# An antibody Fv against a single-stranded DNA-binding protein

Let's begin with a phenylalanine. It sits on a strand of our target, just ahead of a short loop of glycines and charged residues, and offers an aromatic ring at an otherwise largely polar site. The target is the single-stranded DNA-binding protein of a Bacillota bacterium.

Target sequence: MNINNITIAGRLTNDPELTFIGDKGTPKATFKLAVNRIGTDKTDFVPVEVFGNQAENCEKYLVKGQVAGVTGSLRIDSWQKDGNWNSRTYVVASSVQFGNKPNGKQEETRDEEPETVPF

Starting Fv: VH: QVQLVQSGAEVKKPGASVKVSCKASGYTDKYDLIHWVRQAPGQRPEWMGWIYLNYDKDKYSQKFQDRVNLTRDTSASTVFMELINLRFEDTAIYYCIRLDLPDPWGQGTLVTVSS VL: EIVLTQSPLSLPVTLGQPASISCRSSQDVRDGLDNTWLNWFQQRPGQSPRRLIYKVSNRDSGVPDRFSGSGSGTDFTLRISRVEAEDIGVYYCMQSLEPPLTFGQGTRLEIK

Residues are numbered sequentially along each chain, with no antibody numbering scheme. Every structure and every effect on binding here was a computational judgment of a predicted interface, not a measurement.

That phenylalanine is target F20, and at the start heavy-chain Y31, W50 and Y52 gathered around it. The light chain reached the adjoining loop at target G22 and the strands carrying E49, F51 and R75. Each mutant was built on the best design so far, which I'll call the template, and compared with it.

## CDR-L1 at target R75

Light-chain G32V scored below the template. The glycine, in CDR-L1, had used its backbone to hydrogen-bond with target E49 and R75, and with valine there the complex had no reliable predicted arrangement. A branched, nonpolar side chain may fit poorly so close to those charged groups, or may restrict the loop's backbone. Glycine stayed.

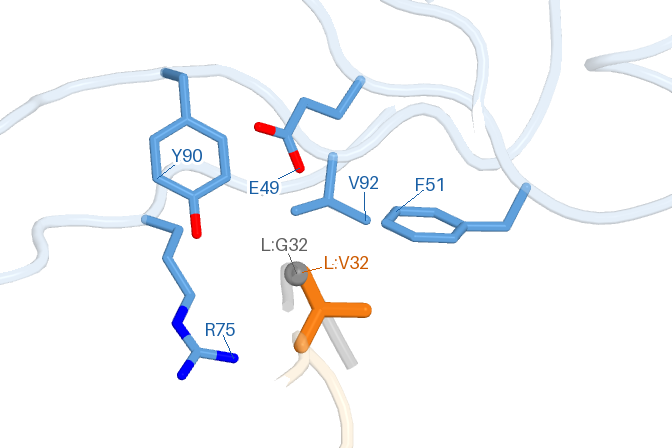
Light-chain G32V, with the old residue in gray, the new one in orange, and target E49, F51, R75, Y90 and V92 in blue. The close-ups each come from a single predicted structure, whose polar contacts are dashed; the description keeps to bonds found in a majority of the models.

Two residues along, light-chain D34N scored level with the template. Aspartate had formed a salt bridge with target R75, which the neutral asparagine only grazed. Meanwhile, light-chain S96 gained a hydrogen bond to target D23, and light-chain L97 a backbone hydrogen bond with target G22. Those gains may have offset the loss, or the bridge may have been worth little. The template was unchanged.

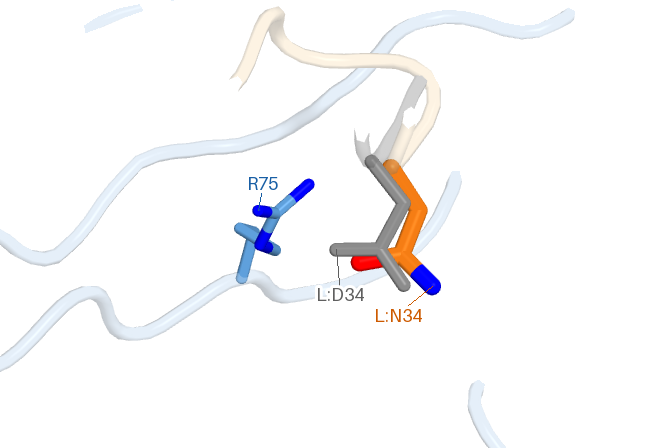
Light-chain D34N beside target R75.

## The light chain along target T19 to D23

In CDR-L3, light-chain P99G scored above the template. The proline had only brushed target T19, and glycine made no lasting contact at all, so the explanation seems to lie elsewhere. Heavy-chain Y55 now packed against target E56, heavy-chain K57 lay against target F20, and light-chain S96 hydrogen-bonded to target D23. Removing proline's rigid ring plausibly let the loop, and the Fv with it, settle differently. This mutant became the template.

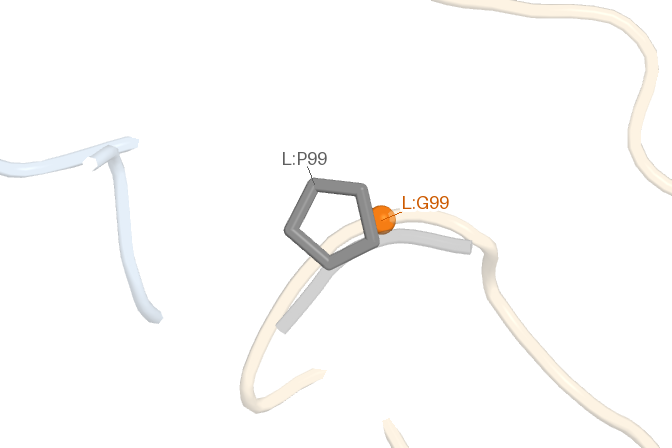
Light-chain P99G, with the old binder superimposed on the new pose and no target residue near enough to be drawn.

Light-chain D31E, back in CDR-L1, made no real difference to the score. Like aspartate, glutamate packed on target I21, but its extra length brought both a salt bridge with target K28 and an approach to the like-charged target E49. Light-chain L33 also picked up target D77, while heavy-chain Y31 gained a hydrogen bond to the backbone of target N53. Against that, heavy-chain K30 and Y31 lost their hold on target E56. It looked like an even trade, and aspartate was kept.

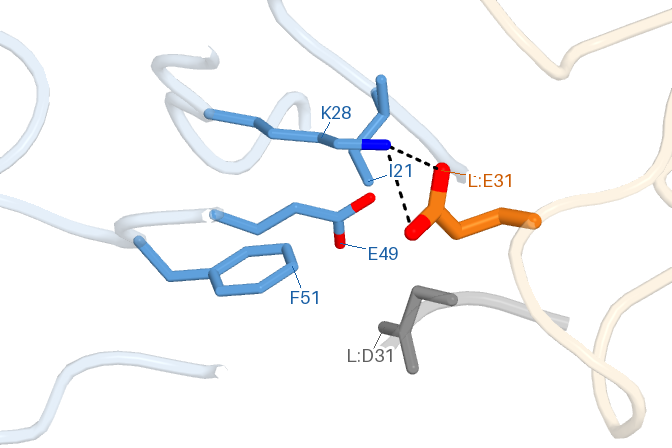
Light-chain D31E among target I21, K28, E49 and F51.

With light-chain W37K, the score fell far below the template's. This CDR-L1 tryptophan had rested against target G22 and D23, and the lysine mutant could not be placed with confidence. You might expect lysine to welcome a nearby aspartate. But glycine leaves the target's backbone exposed, and a broad, flat ring probably covers it much better than a thin, flexible chain.

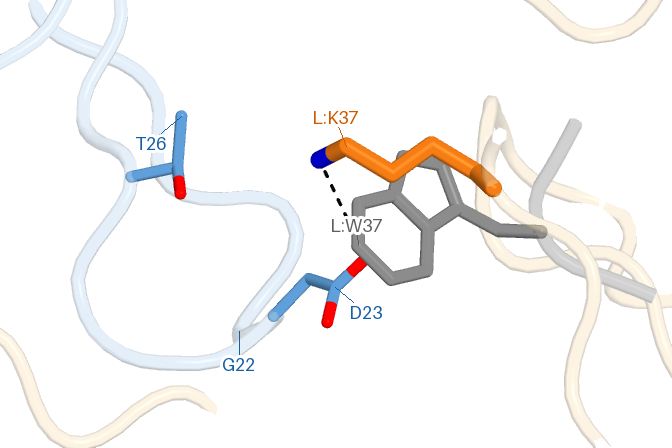
Light-chain W37K next to target G22, D23 and T26.

## The flanks at target E56 and I21

Heavy-chain Y55E scored about the same as the template. The CDR-H2 tyrosine had packed on target F20 and E56 and hydrogen-bonded to the latter, whereas glutamate kept no consistent contact. An acid has little reason to approach E56, yet giving up those contacts cost nothing evident, suggesting that this position was peripheral. The mutation was not carried forward.

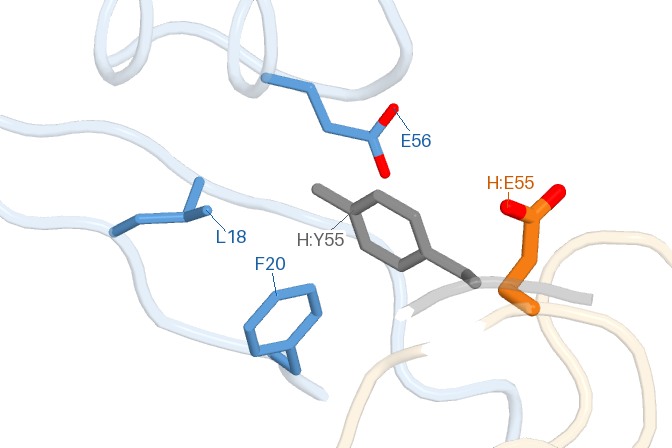
Heavy-chain Y55E with target L18, F20 and E56.

On the other flank, light-chain D31L came in below the template. Leucine still packed on target I21 and reached K28 too, but its neighbors suffered. Light-chain G32 lost its backbone hydrogen bond to target R75, L33 came away from target F51, and D34 lost its salt bridge with R75. Since glutamate had been tolerated, an acidic or at least polar residue here may help keep CDR-L1 in position.

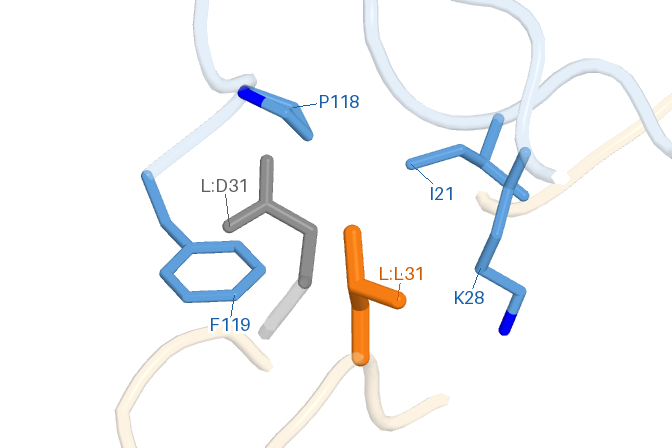
Light-chain D31L near target I21, K28, P118 and F119.

## The target loop at G22 and D23

Light-chain S96R scored far below the template. This CDR-L3 serine had paired its backbone with that of target G22 and hydrogen-bonded to target D23. With arginine, no trustworthy pose emerged. The charge looks complementary on paper, but such a long side chain likely had no room where the two backbones met.

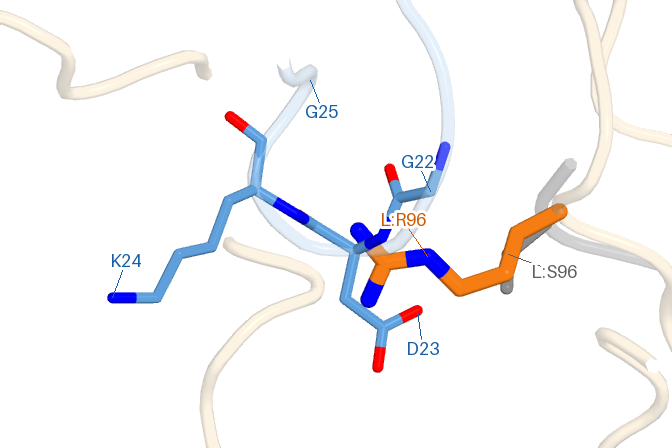
Light-chain S96R, superimposed on the earlier design's pose, with target G22, D23, K24 and G25.

The heavy-chain mutation L99N also landed far below the template. From CDR-H3, leucine had packed against target D23, and asparagine left the docking uncertain. Although an amide could in principle hydrogen-bond to aspartate, nonpolar packing appears to have mattered more at this spot.

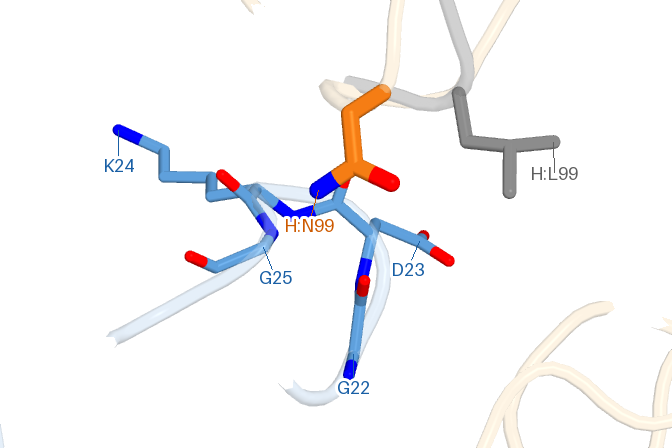
Heavy-chain L99N, overlaid on the earlier design's pose, beside target G22, D23, K24 and G25.

At the same position, heavy-chain L99F scored far below the template as well. Again, leucine's contact with target D23 gave way to a complex with no dependable pose. Phenylalanine is hydrophobic, but larger and flatter. Taken together, the two mutants suggest that leucine's size and shape mattered along with its nonpolar character, and it stayed.

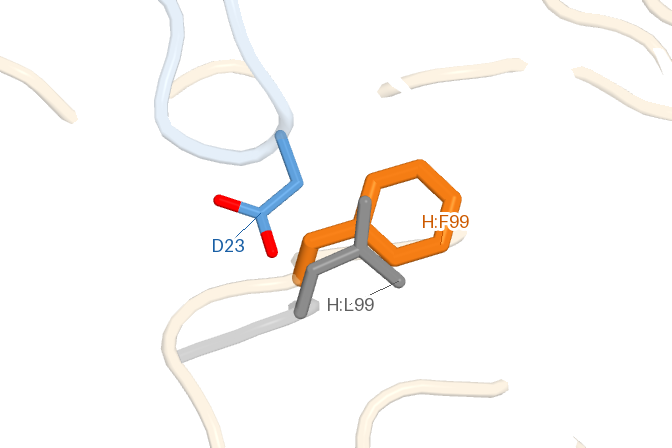
Heavy-chain L99F next to target D23.

## The heavy chain from target G25 to the helix

For heavy-chain Y55Q, the score was essentially the template's. Glutamine gave up tyrosine's packing on target F20 and its hydrogen bond to target E56, keeping only a faint contact with E56. Heavy-chain K30 and Y31 lost their contacts with that glutamate too. As with Y55E, the predictions seemed fairly indifferent to interactions at E56, and tyrosine remained.

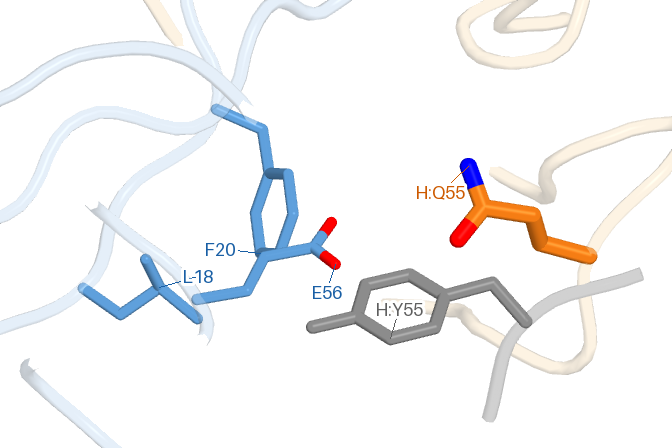
Heavy-chain Y55Q with target L18, F20 and E56.

Heavy-chain Y31W, in CDR-H1, scored above the template. Tyrosine had packed on target P27 and E56 and hydrogen-bonded to N53 and E56. Tryptophan dropped those hydrogen bonds and lay across target P27, G52 and N53, while light-chain S96 lost its bond to target D23. Proline and glycine make good resting places for an aromatic ring, so the broader surface probably outweighed the lost polar contacts. This became the new template.

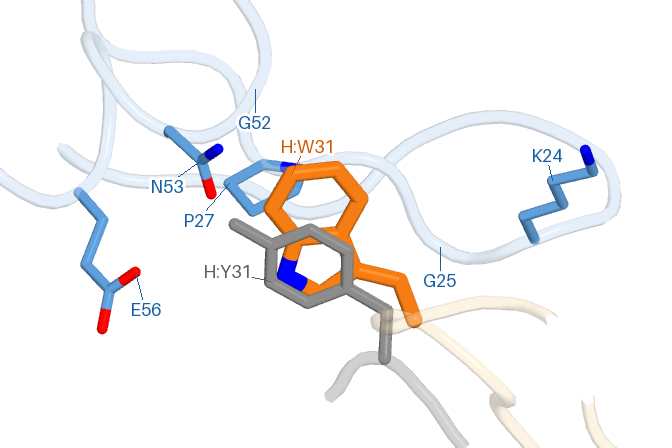
Heavy-chain Y31W against target K24, G25, P27, G52, N53 and E56.

Nearby, heavy-chain L33K dropped far below the template. Leucine had packed on target G25, and with lysine the Fv found no convincing position. A likely reason is that a charge replaced a nonpolar contact against glycine, which offers no countercharge, with target K24 right next door. Leucine was retained.

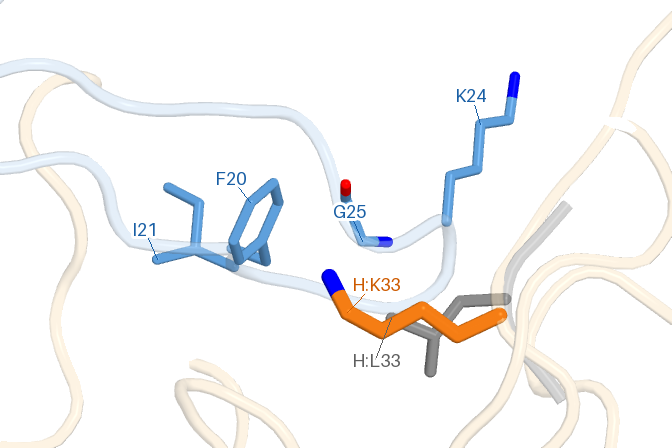
Heavy-chain L33K, placed on the earlier design's pose, with target F20, I21, K24 and G25.

## CDR-L1 between target E49 and Y90

Light-chain G32S scored above the template. Serine preserved glycine's backbone hydrogen bond to target R75, added a hydrogen bond to target E49, and packed on target Y90. Light-chain S96 also regained its bond to target D23, although light-chain R30 moved near the like-charged target R75 and heavy-chain Y55 lost its hydrogen bond to target E56. Recall that valine had scored lower here, on an earlier template. The position apparently had room for a small polar group, but not for a branched hydrophobic one. Serine was kept.

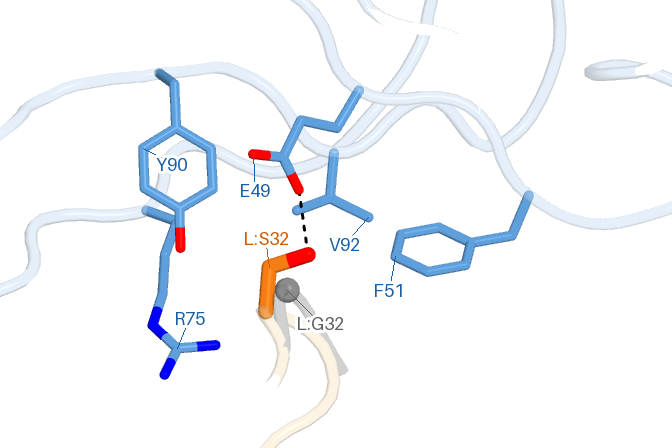
Light-chain G32S among target E49, F51, R75, Y90 and V92.

## The whole interface

The best design overall combined light-chain P99G/G32S with heavy-chain Y31W. It scored far above the starting Fv, and its interface was predicted with confidence.

Final Fv: VH: QVQLVQSGAEVKKPGASVKVSCKASGYTDKWDLIHWVRQAPGQRPEWMGWIYLNYDKDKYSQKFQDRVNLTRDTSASTVFMELINLRFEDTAIYYCIRLDLPDPWGQGTLVTVSS VL: EIVLTQSPLSLPVTLGQPASISCRSSQDVRDSLDNTWLNWFQQRPGQSPRRLIYKVSNRDSGVPDRFSGSGSGTDFTLRISRVEAEDIGVYYCMQSLEGPLTFGQGTRLEIK

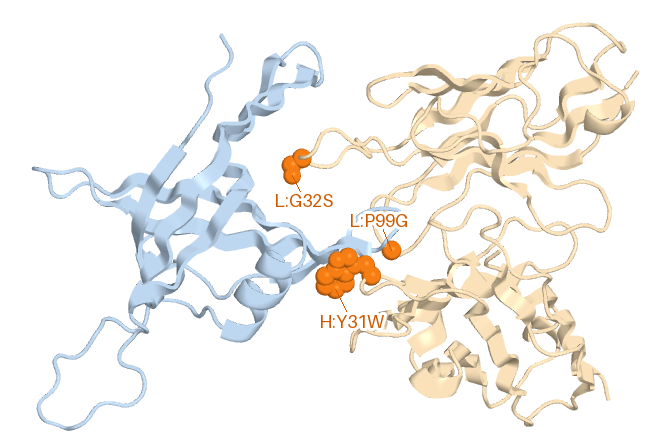
The final complex, with the target in pale blue, the binder in pale orange, and side chains that differ from the start as orange spheres.

So what does this target want? The predictions favor, above all, a close fit around its G22 to G25 loop: a broad aromatic at light-chain 37, a small serine at light-chain 96, and leucines at heavy-chain 33 and 99. Every replacement tried at those positions scored far lower. Heavy-chain W50 and Y52 stayed against target F20, though they were never varied.

Around that core, the predictions favor tryptophan at heavy-chain 31 over target P27, G52 and N53, serine at light-chain 32 facing target E49, an acid at light-chain 31, and glycine over proline at light-chain 99. Heavy-chain 55 and light-chain 34 tolerated the changes tried. What they disfavor is valine or leucine in place of the small or acidic residues at light-chain 32 and 31, and long, positively charged side chains against the target loop, however inviting its D23 may look.